# Minibinder variants against a bacterial MobB domain-containing protein

The target is a bacterial molybdopterin-guanine dinucleotide biosynthesis protein B (MobB) domain-containing protein.

Target sequence: MEKLTNLLIVAGAGRNVGKTEFACRLIARISRQMEIYGLKVSAVHPDEAIYHGDHSTQLFTTNLYEESRSDLDKDTSRMLRAGAKKVYYLQGDDEQICTGFEEFQRRIPLSAPVVCESSSLWKYVRPGLLVLVKTATGETKPRSLEIAEHASLIVESDGLSGFSQLKSIAYSDVHGWLYGSGQPVHD

Starting binder sequence: MTKEFKLSTAEELLEAAEELKKIAKELPPEKREIYLRVLKEMVGYARKGSMDLIELARRMVGHLAKKFFKIKPDGKNGKLYIFTKSGTLIVDI

The two are predicted to dock like this:
Amino acid sequence: MEKLTNLLIVAGAGRNVGKTEFACRLIARISRQMEIYGLKVSAVHPDEAIYHGDHSTQLFTTNLYEESRSDLDKDTSRMLRAGAKKVYYLQGDDEQICTGFEEFQRRIPLSAPVVCESSSLWKYVRPGLLVLVKTATGETKPRSLEIAEHASLIVESDGLSGFSQLKSIAYSDVHGWLYGSGQPVHD
Amino acid sequence: MTKEFKLSTAEELLEAAEELKKIAKELPPEKREIYLRVLKEMVGYARKGSMDLIELARRMVGHLAKKFFKIKPDGKNGKLYIFTKSGTLIVDI
């Protein structure tokens, strides 16, 4: 599976661990210098109700939606007001996620930086960075153990200092997402 | 009346927020409620004061201005002019 160097996935070790806050802080910093895109991917279990109305019959064979509201209290709205050029929401089963992610890639500029909030997408693609967010007091859930084995880095929030590793993440037009000693690669 | 905010520190963001709160009454009630909710979120980030939250709050000021008011960007000087009924607000972008 070829590495998508422009894709950063933010996954969480549990509920409300700060995934969206991490994503929004990163988007704000990067958007100062370049256009950046947001994505949220949610797996839908077979017995779950649809959370959003679907206004487009066959227009969304991929279950991919562009977020148009930057004023709501939801993750995709927060990413927009943090500075993302466009933000998309994708939900579905395994096949719909794969198809929808391919459609998402066609809708954004080639090799544009992407911050994706998802604990499921890492199973279908190889991101440039996979970031696992957990709280300092957090319990490790069984699902998060699997993600941790594949994570590029694990980030803790203690509610006081925020995310110290955040400043060490950079984006390069040549190399995509980078984590290291903290100096961004300029072109 | 013209007021200018650099938006590089928490103090400057909080001063701008007071002016942004005053102009909320220029908006229709439904938009006003939304505007004030997002403004409160921005203030919360500014009060926490870390560098990345200052930048997030600054991005949110630009967003609020563009979404709710008539604006004029001045890219050469890195400024955004916000036209309100009570005057002009100028913020760095």

All structures and outcomes here are computed predictions, with no experiment behind them.

1. E55→Q removes a charge from binder helix 3, where the glutamate rests against target A28 and forms a salt bridge with target R32. The predicted loss is large, and the starting design remains the current lead. The mutant cannot be placed reliably on the target, which suggests that this basic patch needs an acidic partner.

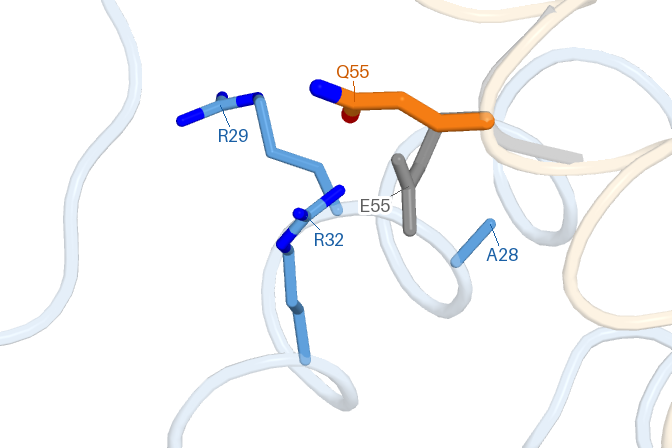
E55→Q overlaid on the earlier design's pose, with the old side chain gray, the new one orange and target A28, R29 and R32 blue. The close-ups each come from a single predicted structure, whose polar contacts are dashed; only those that persist from model to model count as bonds in the text.

2. M60→F replaces a helix 3 methionine that lies against target R81. The mutant underperforms in silico and is dropped. No dependable binding arrangement emerges; a rigid ring may fit poorly where a flexible chain can adapt.

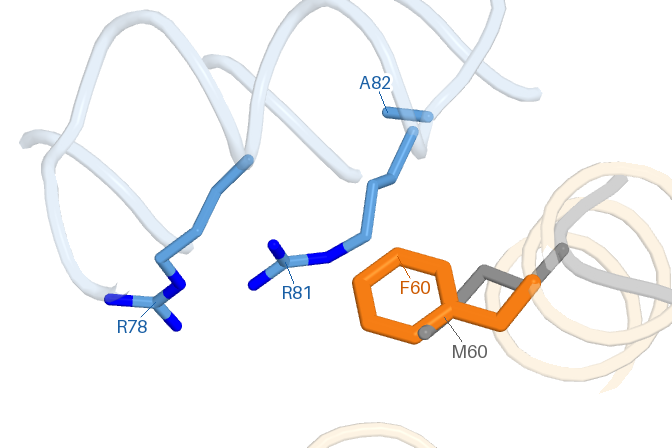
M60→F with target R78, R81 and A82.

3. L53→S shortens a helix 3 side chain that touches target R25. The modelled interface improves, and this mutant becomes the current lead. The serine hydrogen-bonds to R25, while binder Y45 gains contact with R25, binder K48 reaches target L160, and binder D52 bonds to the backbone of target F163. A small polar residue probably lets its neighbors settle closer.

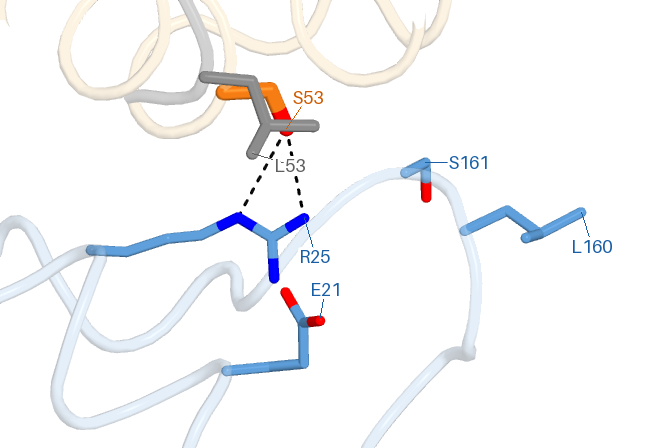
L53→S with target E21, R25, L160 and S161.

4. M51→E puts an acid at a helix 3 position with no persistent target contact. The predicted gain is large, and the mutation is carried forward. The glutamate forms a salt bridge with target K167, a likely source of the benefit. Binder K48 trades target L160 for the backbone of target G159, binder D52 and M60 pick up target G162 and R81 respectively, and binder S50 loses its bond to the backbone of target S161.

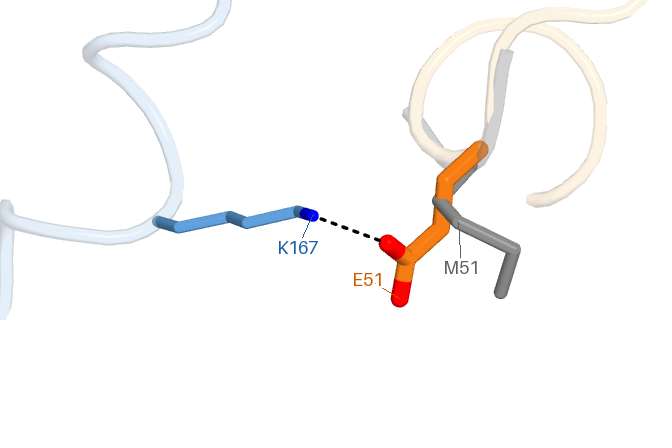
M51→E with target K167.

5. Y45→R changes a helix 2 tyrosine that hydrogen-bonds to target E21 and R78 and leans on target E21 and R25. The mutant is inferior by the score and is set aside. The arginine pairs with E21 but brings positive charge near R78, and binder S53 loses its bond to R25. A neutral hydroxyl seems better suited to bridging opposite charges.

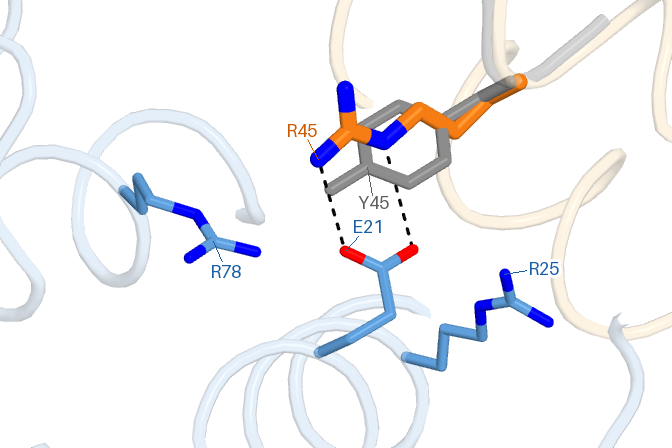
Y45→R with target E21, R25 and R78.

6. S53→E exchanges the helix 3 serine, hydrogen-bonded to target R25, for a longer acid. This is predicted to diminish binding, so serine stays. A salt bridge to R25 forms and binder R59 bonds to the backbone of target S31, but binder Y45, K48 and D52 lose contacts. As with leucine, the extra bulk may prevent a close approach.

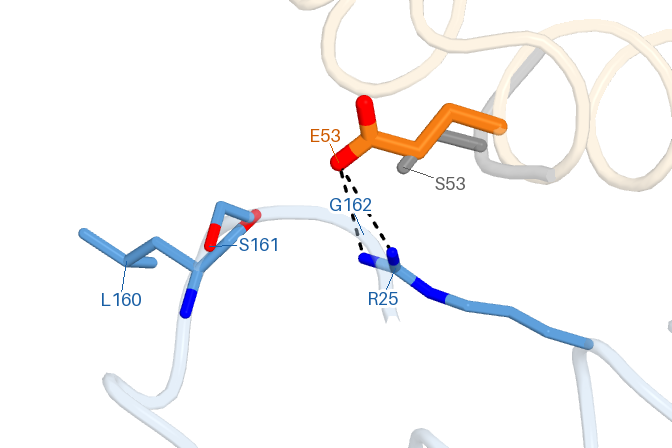
S53→E with target R25, L160, S161 and G162.

7. V38→E introduces a charge in helix 2, where valine sits against target R81. The modelled interface deteriorates sharply, and the current lead stands. The glutamate touches R81 without forming a salt bridge, and binder Y45, L56 and M60 lose some packing. Partly burying an unpaired charge is a plausible cost.

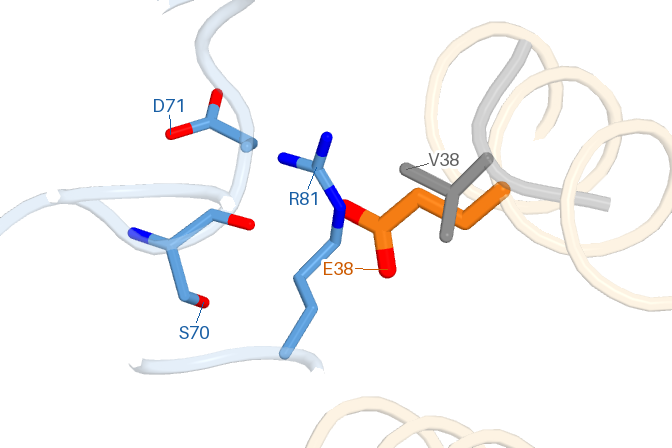
V38→E with target S70, D71 and R81.

8. R58→D reverses the charge of a helix 3 arginine close to the similarly charged target R32. The result is a large predicted loss, and arginine is retained. The aspartate does form a salt bridge with R32. Binder E55 pairs with target R29 but loses its packing against target A28 and R32, and binder K48 lets go of target G159. These shifts may outweigh the new attraction.

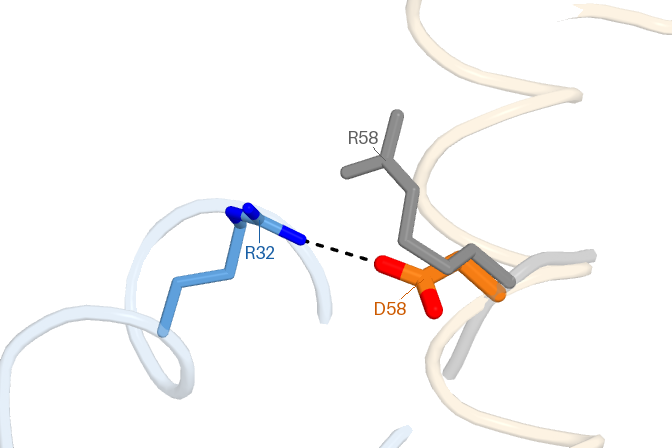
R58→D with target R32.

9. R59→A trims a helix 3 arginine that touches target A28 and S31 and hydrogen-bonds to the latter. The mutant outperforms the current lead in silico and replaces it. Alanine keeps only the A28 contact; binder R58 now rests on target R32, while binder Y45 and E55 give up some packing. Removing a long positive side chain from an arginine-rich surface may be what helps.

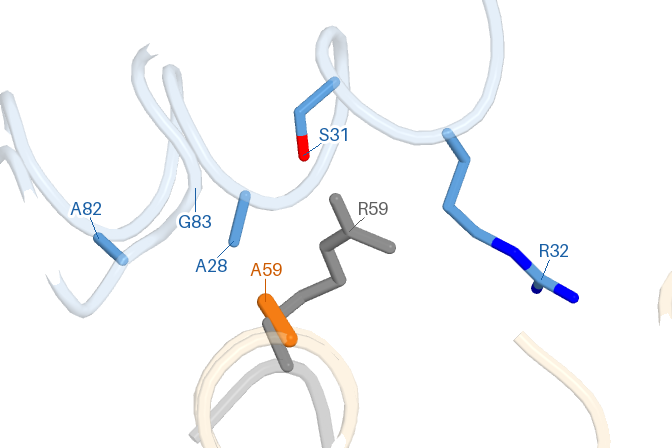
R59→A with target A28, S31, R32, A82 and G83.

10. E55→Y places a ring in helix 3, where the glutamate now lies against target R29. The mutant is far inferior by the score and is discarded. Tyrosine touches target R29 and R32 and hydrogen-bonds to R32. Binder E51 and D52 pair with R29, and D52 loses its salt bridge to target R25. Together with the glutamine result, this points to a need for negative charge at position 55.

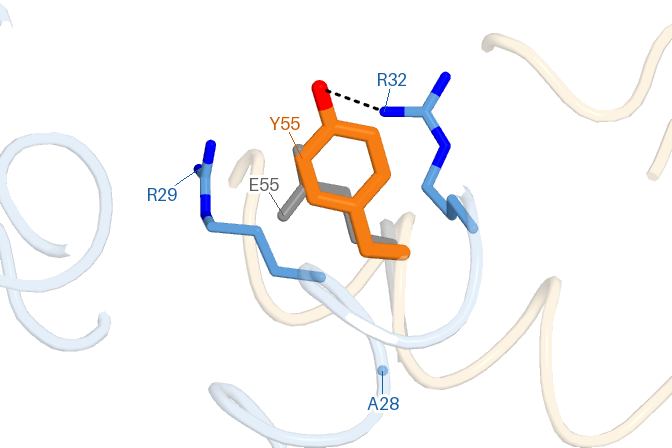
E55→Y with target A28, R29 and R32.

11. L56→F enlarges a helix 3 leucine nestled among target C24, R25, A28 and A82. Predicted binding diminishes greatly, so leucine stays. The ring keeps all these partners except R25, which binder Y45 also loses, although some packing is gained elsewhere. The site is probably too tight for phenylalanine.

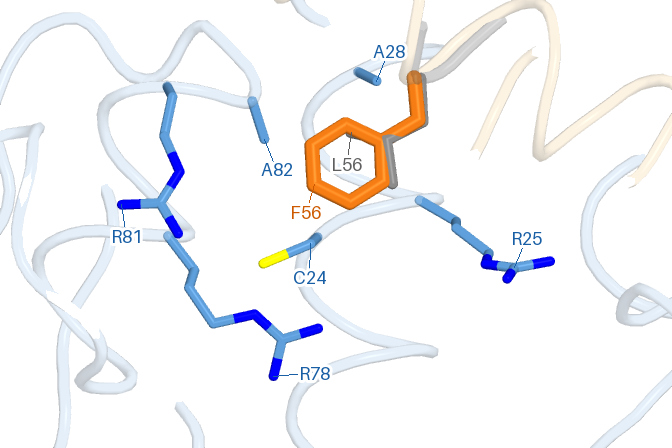
L56→F with target C24, R25, A28, R78, R81 and A82.

12. P28→S alters a binder loop residue that has no lasting contact with the target. The prediction is essentially unchanged, and the current lead keeps proline. Serine does not engage the target either, which likely explains the neutral result.

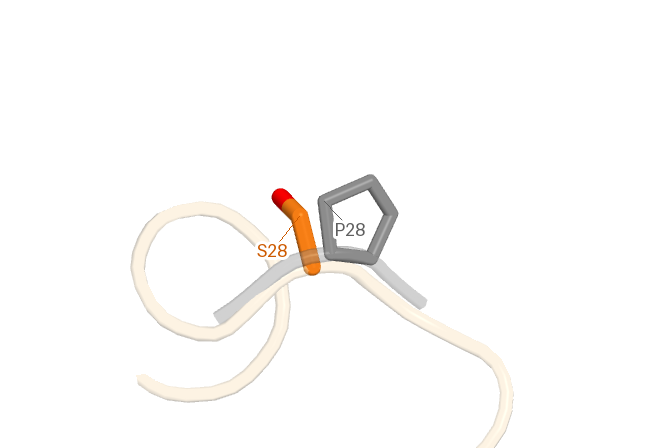
P28→S, with no target residue near enough to draw.

13. R58→Y replaces the helix 3 arginine that rests on target R32 despite their shared charge. The mutant underperforms in silico and is not kept. Tyrosine preserves the packing and removes the like-charge pairing, so the contacts do not explain the loss.

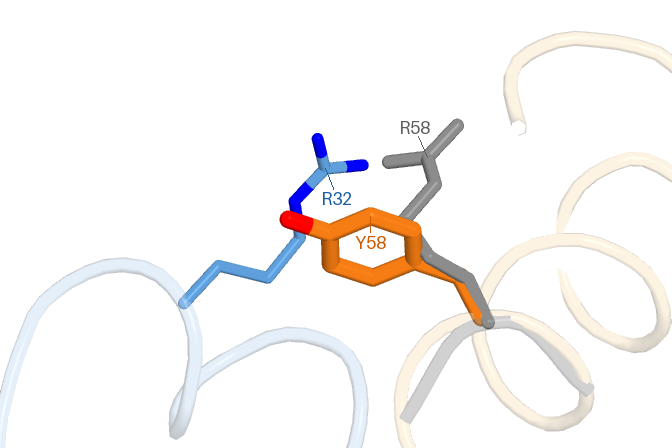
R58→Y with target R32.

14. L64→M swaps hydrophobic residues at a helix 3 position with no regular target partner. The mutant is about level by the score, and leucine remains. Methionine also stays out of the interface, so the change probably matters little to it.

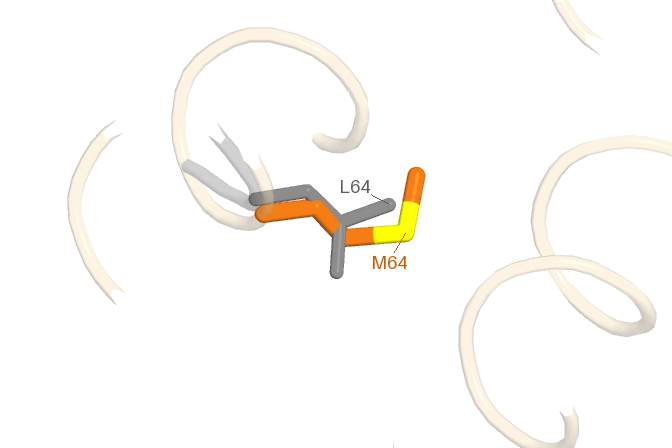
L64→M, with no target residue close enough to show.

15. D52→E lengthens a helix 3 acid that forms a salt bridge with target R25, touches target G162 and L166, and bonds to the backbone of target F163. The modelled interface deteriorates markedly, and aspartate is kept. Glutamate retains these partners, but binder Y45 loses its hold on target E21, R25 and R78, and binder R37 comes near the like-charged target R69. The added length appears to shift the binder, at a cost that new contacts from binder V38 and H63 do not offset.

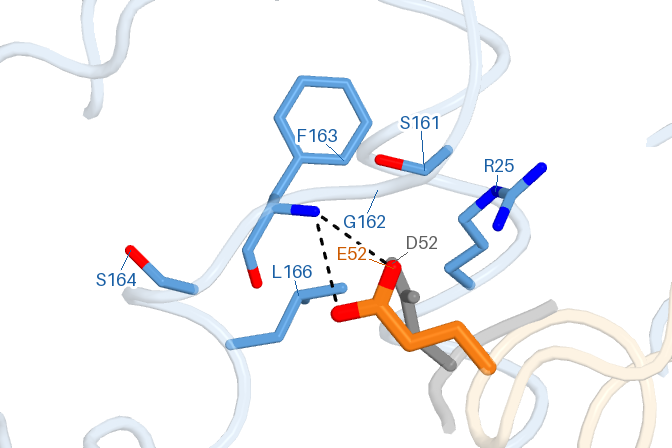
D52→E with target R25, S161, G162, F163, S164 and L166.

The best design overall carries M51→E/L53→S/R59→A. It is far superior to the start by the score, and its interface is predicted with confidence.

Final binder sequence: MTKEFKLSTAEELLEAAEELKKIAKELPPEKREIYLRVLKEMVGYARKGSEDSIELARAMVGHLAKKFFKIKPDGKNGKLYIFTKSGTLIVDI

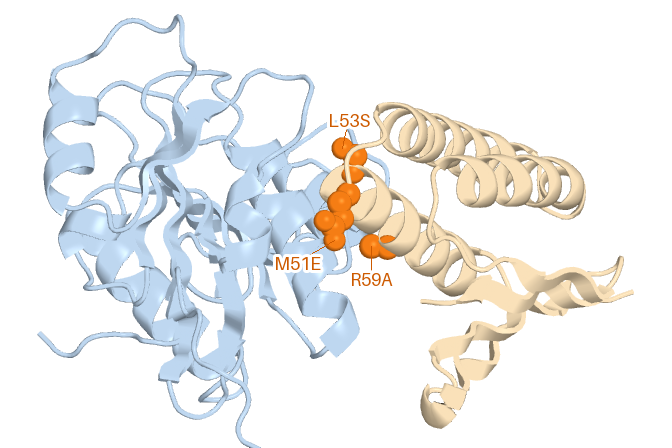
The final complex, with the target pale blue, the binder pale orange and the side chains that differ from the start as orange spheres.

The predictions favor a binder that meets this arginine-rich surface with well-placed acids and closely sized side chains. On binder helix 3, that means aspartate at 52 for target R25 and the F163 backbone, a small polar residue at 53, and glutamate at 55 near target R29 and R32. Glutamate is also favored at 51, although its salt bridge to target K167 is not among the final model's contacts. Packing comes from leucine at 56, a small residue at 59 and flexible methionine at 60.

On binder helix 2, the models prefer tyrosine at 45 to link target E21 and R78, and valine at 38 against target R81. Binder I34 (on target D71), E41 (on target R81) and H63 (on target S70 and R81) also belong to the interface, but no mutant tests them.

The predictions disfavor aromatic rings at binder positions 55, 56, 58 and 60, longer side chains at 52 and 53, an acid at 38, arginine at 45, and loss of the charge at 55. A new salt bridge does not ensure a predicted gain: acids at 53 and 58 each form one, yet both underperform as other contacts slip, and arginine remains the preferred residue at 58.